A nanobody against the ribonuclease P protein component

The starting design is a 122-residue nanobody modelled against the protein component of ribonuclease P from Bacteroidota. None of these binders has been made or tested; structures and binding effects alike are predictions.

Target sequence: MINSQTLGRTERLKSRKLIEQVFREGKSITAFPLRLTYARSAVAMSPLQAGFTASSKNFKKATDRNRIKRLLREAYRKQKHQLQSLAPEPEGPIVLFIIYTDKELPTFTLVEEKMKQLIDKLLNQLTINP

Starting design: QVQLVETGGGLVQAGGSLRLSCAASGNISRFNELGWYRQAPGKQRELVAAIYRNGSAYYADSVQGRFTISRDNAKNAVYLQMNSLTPEDTAVYFCNAFFREFRGPIDVDDYWGQGTQVTVSS

Numbering runs sequentially along each chain, without an antibody scheme. The binder's CDR3 loop makes most of the contacts, laying Phe98, Ile106 and Val108 across a nonpolar patch that includes target Ile19, Phe23, Phe97 and Ile99. Binder Glu33, Asn96 and Asp110 surround target Arg35, while binder Asp107 and Asp109 meet the target's Ser55–Lys57 loop. Each variant is compared with the parent sequence, the best design so far, and its substitutions carry forward only if it becomes the new parent.

1. The Asn32→Asp + Glu33→Gln variant, modelled with the target, is seemingly a much weaker binder. In the parent's CDR1, Asn32 grazes target Phe23, while Glu33 hydrogen-bonds to target Ser28 and forms a salt bridge with Arg35. The variant cannot be placed reliably. Glutamine lacks the charge for that bridge, a plausible cause, though the new aspartate may contribute.

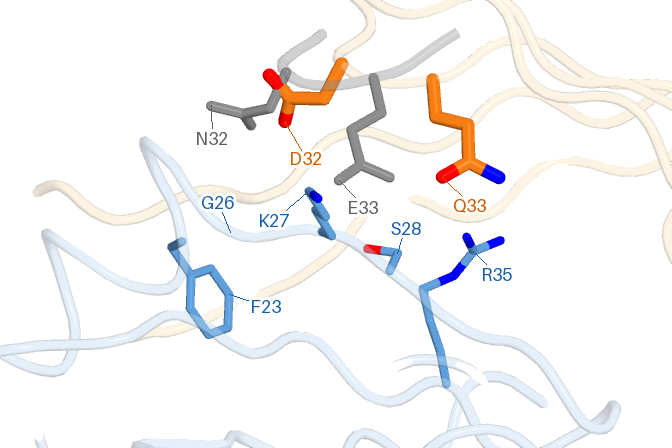
Asn32→Asp + Glu33→Gln, with old side chains gray, new ones orange, and target residues including Phe23, Ser28 and Arg35 blue. Each close-up shows one of several predicted models, with close polar atoms joined by dashes; the text follows the consensus of the predictions, so the two can differ.

2. For Phe98→Met, the verdict is that predicted binding worsens. The parent's ring rests against target Arg35 and Ile99, and with methionine no dependable binding arrangement emerges. A slender, flexible chain may fill this space less firmly.

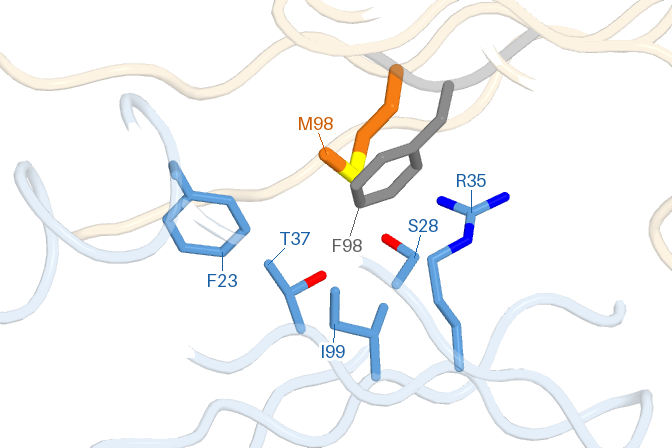
Phe98→Met beside target Phe23, Arg35 and Ile99.

3. Ile106→Thr + Asp109→Ser is classed as affinity-reducing in the prediction. Binder Ile106 normally nestles among target Ile19, Phe23 and Phe97, while Asp109 hydrogen-bonds to target Ser55 and lies against Lys57. The variant's placement is uncertain. Threonine brings a hydroxyl to a greasy patch and serine removes a negative charge near a lysine, so either could be responsible.

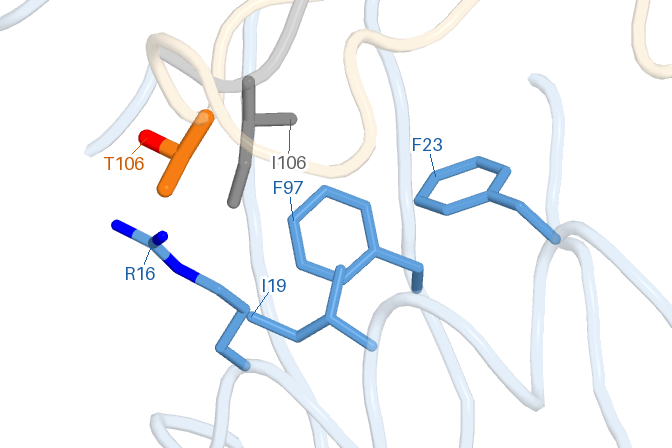
Ile106→Thr beside target Ile19, Phe23 and Phe97.

4. With Glu33→Val, computed binding shows a large loss relative to the parent sequence. Valine can reproduce neither the hydrogen bond to target Ser28 nor the salt bridge to Arg35, and no convincing complex forms. This substitution stands alone, strengthening the inference that the glutamate anchors the binder.

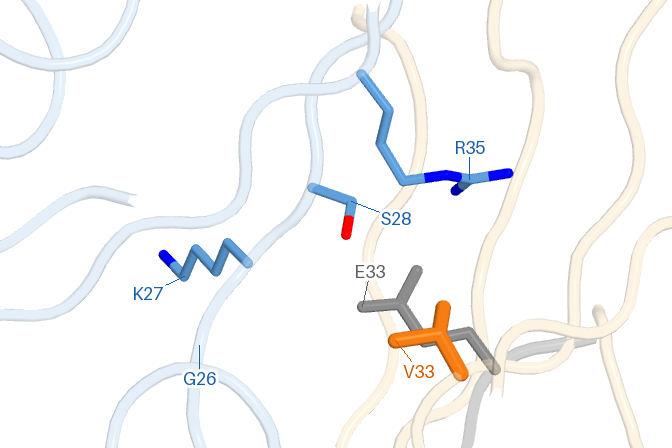
Glu33→Val near target Ser28 and Arg35.

5. Modelled in complex, Tyr58→Asn + Arg100→Phe appears to bind more strongly and becomes the parent sequence. Arg100 lay against target Phe23 and hydrogen-bonded to its backbone; phenylalanine gives up that bond but covers both Ile19 and Phe23. In CDR2, position 58 trades a glancing contact with target Gln125 for one with Lys27. Binder Phe98 gains contact with target Phe23 as Ile106 loses it, and binder Gly104 loses its backbone bond to target Arg16. Better nonpolar coverage is a likely explanation, although neither substitution is isolated.

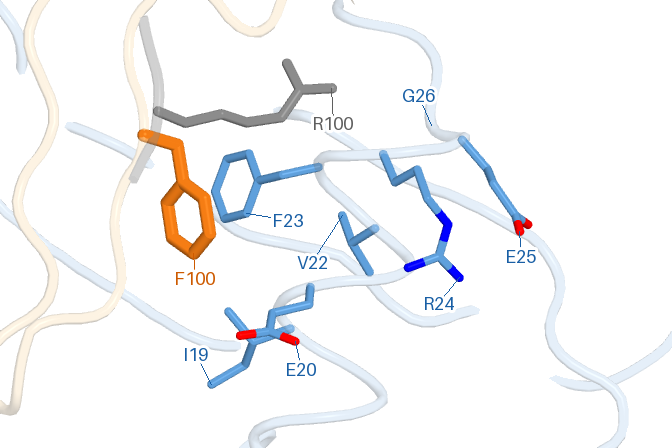
Arg100→Phe beside target Ile19, Glu20 and Phe23.

6. The predicted verdict on Phe100→Leu is poorer binding. Leucine keeps target Phe23 but no longer reaches Ile19, and a new backbone hydrogen bond from binder Asp110 to target Lys57 does not compensate. The broader ring seems useful for spanning both residues of this helix.

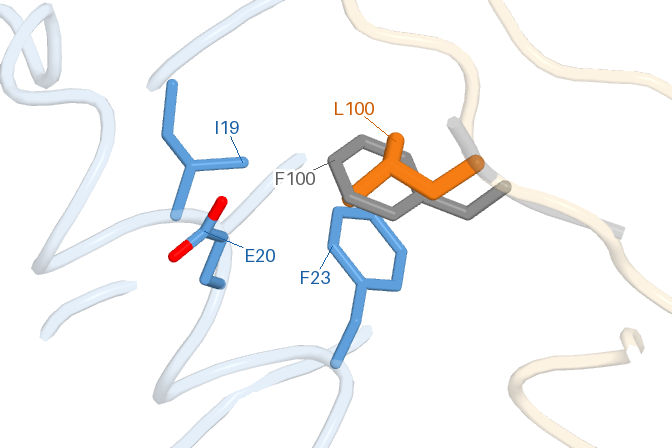
Phe100→Leu with target Ile19, Glu20 and Phe23.

7. Ser56→Thr in the binder is classed as affinity-neutral by the modelling. Neither side chain at this CDR2 position makes lasting contact with the target, so an extra methyl group has little to act on. Binder Asp107 loses a hydrogen bond to the target's own Ser56 without evident cost. The parent stays.

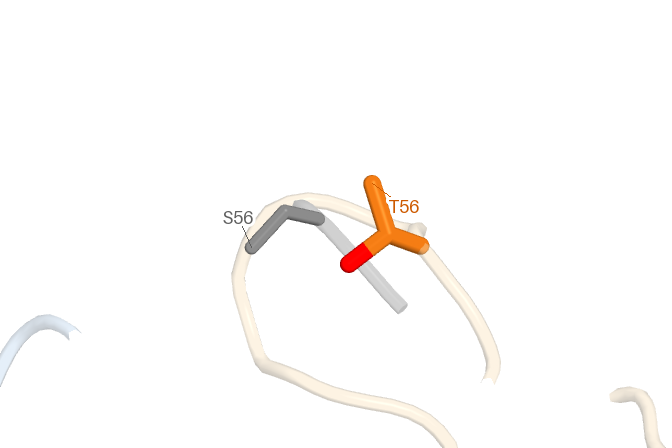
Binder Ser56→Thr, with no target residue close enough to draw.

8. For Asn58→Ile + Asp109→Tyr, expected binding falls far below the parent's. Position 58 loses its light touch on target Lys27. Tyrosine lies along target Ser56 and Lys57 but forfeits aspartate's hydrogen bond to Ser55, and binder Phe100 slips off target Ile19. The polar loop probably prefers a small acidic partner, though isoleucine may share the blame.

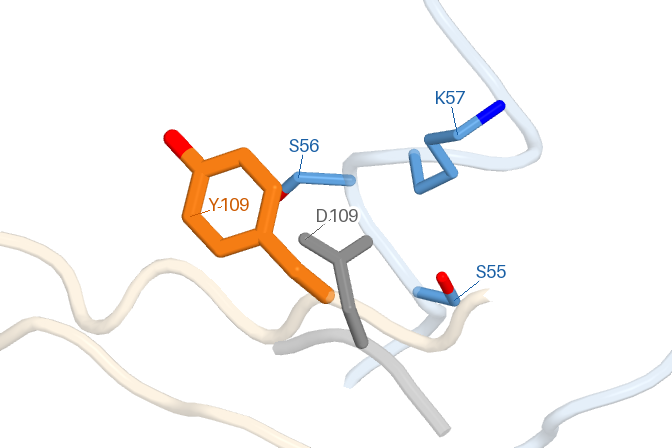
Asp109→Tyr beside target Ser55, Ser56 and Lys57.

9. The Tyr52→Lys variant is seemingly a stronger binder in the modelled complex and becomes the parent sequence. This CDR2 tyrosine only skimmed target Gly26 and Lys27, whereas lysine hydrogen-bonds to the Gly26 backbone. Its long, amine-tipped chain suits an exposed carbonyl, which apparently outweighs the lost packing between binder Val108 and target Ser55.

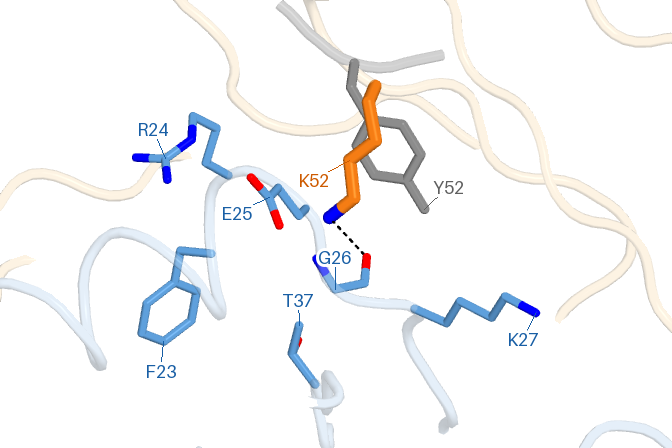
Tyr52→Lys near target Arg24, Glu25, Gly26 and Lys27.

10. For Phe100→Leu + Phe102→Trp, the computed verdict is weaker binding. Phe100 spanned target Ile19, Glu20 and Phe23, but leucine retains only Phe23. Tryptophan meets target Arg16 and Ile19, just as Phe102 did. Binder Glu33 loses its salt bridge, and Lys52 switches its bond from target Gly26 to Ser28. New framework contacts with target Thr30 and Phe32 bring no rescue. The result fits leucine's earlier showing and leaves tryptophan's effect unresolved.

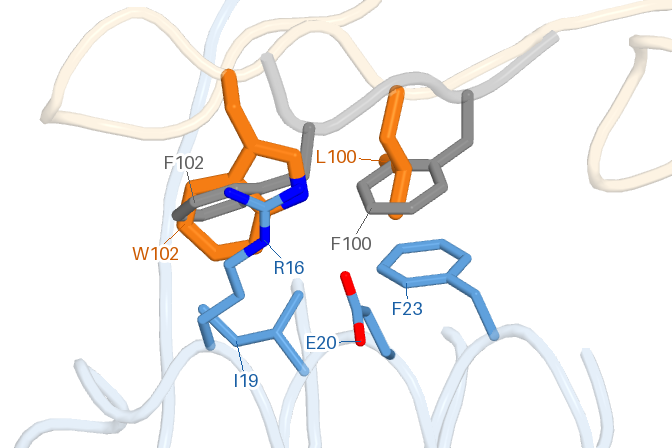
Phe100→Leu + Phe102→Trp beside target Arg16, Ile19, Glu20 and Phe23.

11. Asn58→Gly + Phe100→Tyr is predicted to be affinity-reducing. Glycine drops faint contacts with target Lys27 and Ser28, and tyrosine keeps Phe23 while losing Ile19 and Glu20. Binder Ile106 and Val108 pick up target Phe23, and Asp107 gains a bond to the target's Ser56 backbone. The added hydroxyl may displace the ring, or glycine may loosen CDR2.

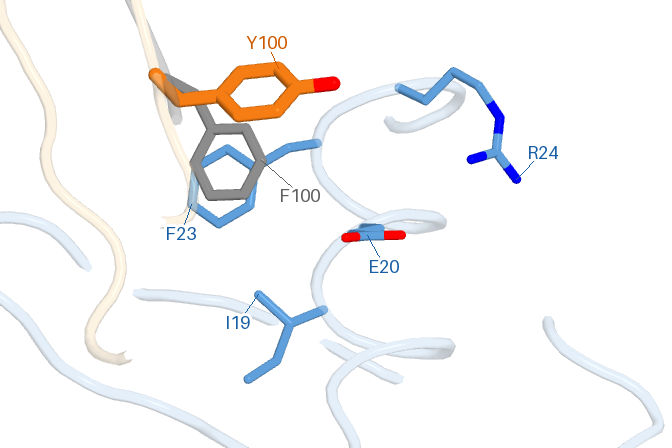
Phe100→Tyr near target Ile19, Glu20, Phe23 and Arg24.

12. With Phe99→Val + Phe102→Tyr, modelled binding shows a loss against the parent sequence. Position 99 has no persistent target contact in either form, and both rings at 102 lean on target Arg16 and Ile19. The contacts do not explain the result; perhaps Phe99 supports the shape of CDR3.

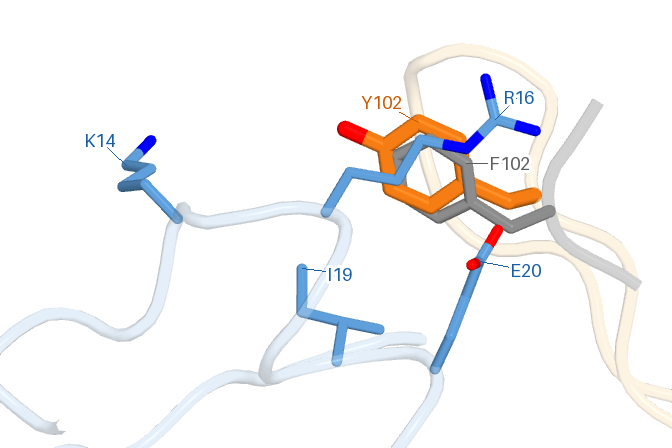
Phe102→Tyr beside target Arg16 and Ile19.

13. Modelled with the target, Glu33→Leu + Val108→Asp looks a far weaker binder. Leucine cannot make glutamate's bonds to target Ser28 and Arg35. Val108 sat against target Thr53 and Ile99, its backbone bonded to Ser55, and aspartate would put a charge in that largely nonpolar space. No trustworthy placement results, and both changes are plausible causes.

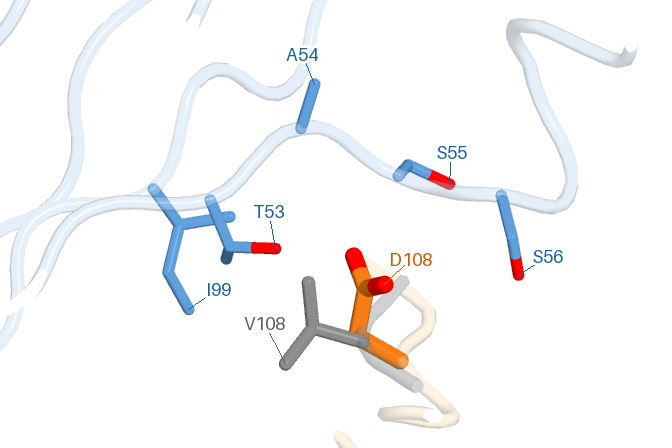
Val108→Asp among target Thr53, Ser55 and Ile99.

14. The verdict on Val108→Ile is a decline in predicted binding. Isoleucine preserves valine's contacts with target Thr53, Ile99 and Ser55 and adds Phe23, while the binder's framework gains contacts with target Gln117 and Lys121. These additions do not account for the decline, though the larger side chain may crowd a snug site.

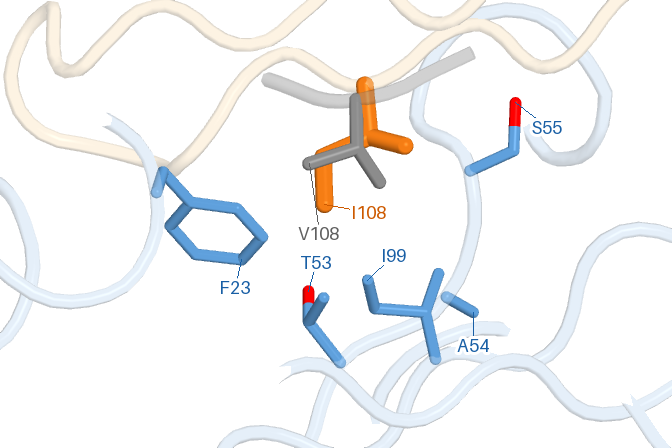
Val108→Ile among target Phe23, Thr53, Ser55 and Ile99.

15. Phe102→Tyr + Asp107→Leu is classed as affinity-enhancing in the prediction and becomes the parent sequence. Position 102 still meets target Arg16 and Ile19. Leucine replaces aspartate's hydrogen bond to target Ser56 with close packing, and the binder's Val108 backbone gains a bond to that serine. Leucine may help the two loops settle together. Tyrosine also appeared in the unsuccessful variant 12, but neither substitution is tried alone, so the credit stays with the pair.

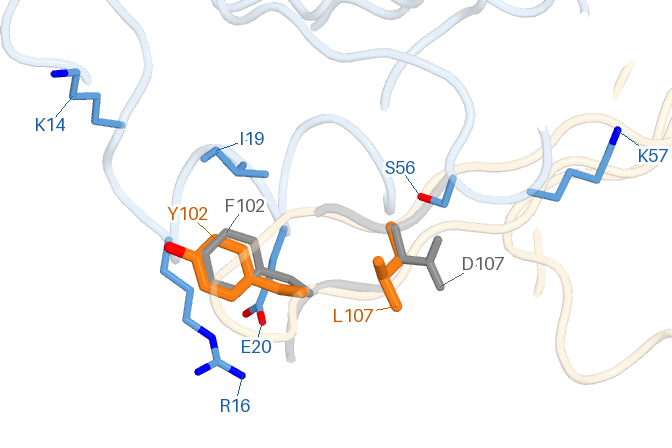
Phe102→Tyr + Asp107→Leu with target Arg16, Ile19, Ser56 and Lys57.

16. For Arg53→Ser + Asp109→Tyr, computed binding is a loss relative to the parent. In CDR2, Arg53 had no stable target partner, and serine merely brushes target Arg24. Tyrosine stays against target Ser56 and Lys57 but sacrifices aspartate's hydrogen bonds to their backbones and to Ser55. Binder Gln44 and Lys52 also lose hydrogen bonds, although Tyr37 gains one to target Arg35. Losing the aspartate is again the likelier cause.

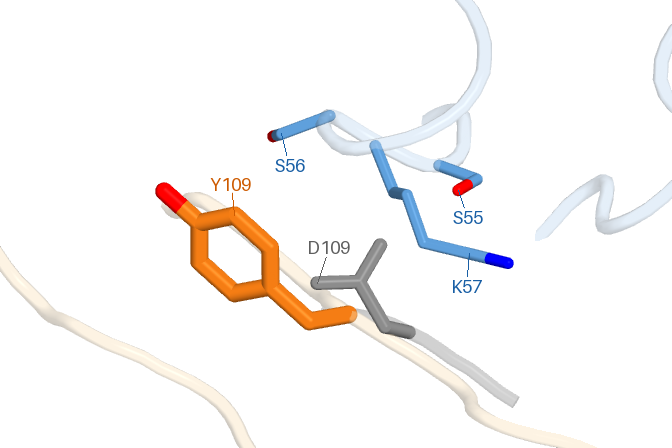
Asp109→Tyr with target Ser55, Ser56 and Lys57.

17. The Phe31→Met + Phe98→Leu variant, modelled in complex, seems no different as a binder, and the parent stays. Position 31 in CDR1 makes no sustained target contact either way. Leucine keeps Phe98's contacts with target Phe23 and Arg35 but loses Ile99. Framework contacts reshuffle, and binder Leu107 leaves target Ser56. An aromatic ring at 98 appears dispensable here, even though methionine fared poorly in the starting design.

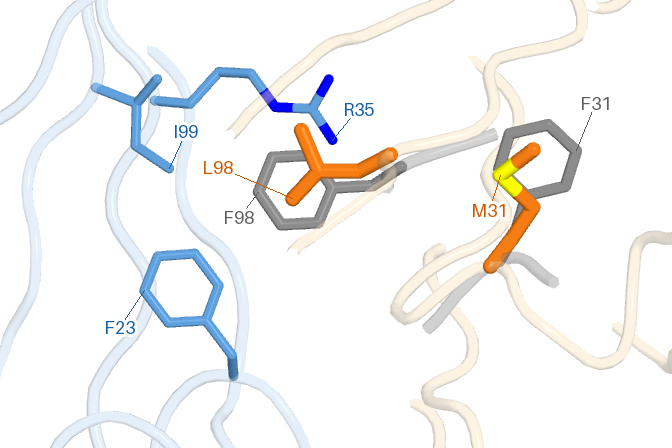
Phe31→Met + Phe98→Leu, with target Phe23, Arg35 and Ile99.

The best design overall is variant 15, carrying Tyr52→Lys + Tyr58→Asn + Arg100→Phe + Phe102→Tyr + Asp107→Leu. It is predicted to bind far better than the starting design, and its interface is modelled with confidence.

Final design: QVQLVETGGGLVQAGGSLRLSCAASGNISRFNELGWYRQAPGKQRELVAAIKRNGSANYADSVQGRFTISRDNAKNAVYLQMNSLTPEDTAVYFCNAFFFEYRGPILVDDYWGQGTQVTVSS

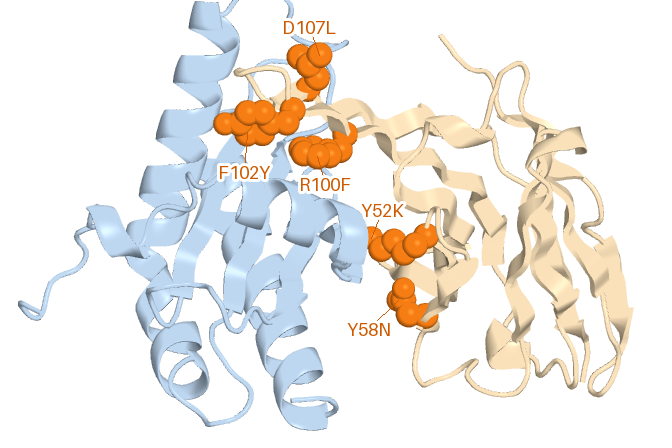
The whole final complex, with the target pale blue, the binder pale orange and side chains that differ from the start as orange spheres.

The predictions favor a binder that covers the target's nonpolar patch and secures its polar edges. On the patch, they favor phenylalanine at binder position 100 to span target Ile19 and Phe23, isoleucine at 106, a compact valine at 108, and phenylalanine or possibly leucine at 98. Binder Tyr102 and Leu107 are favored as a pair. At the edges, they favor binder Glu33 facing target Ser28 and Arg35, supported by the unvaried Asn96 and Asp110, along with Lys52 reaching the target's Gly26 backbone and Asp109 bonding to the target's Ser55–Lys57 loop.

The predictions argue against removing the acid at binder position 33, shrinking the ring at 100, placing methionine at 98 or enlarging the valine at 108. On the less direct evidence of paired substitutions, they also discourage polar residues at 106 and 108, tyrosine at 100, and replacing the aspartate at 109.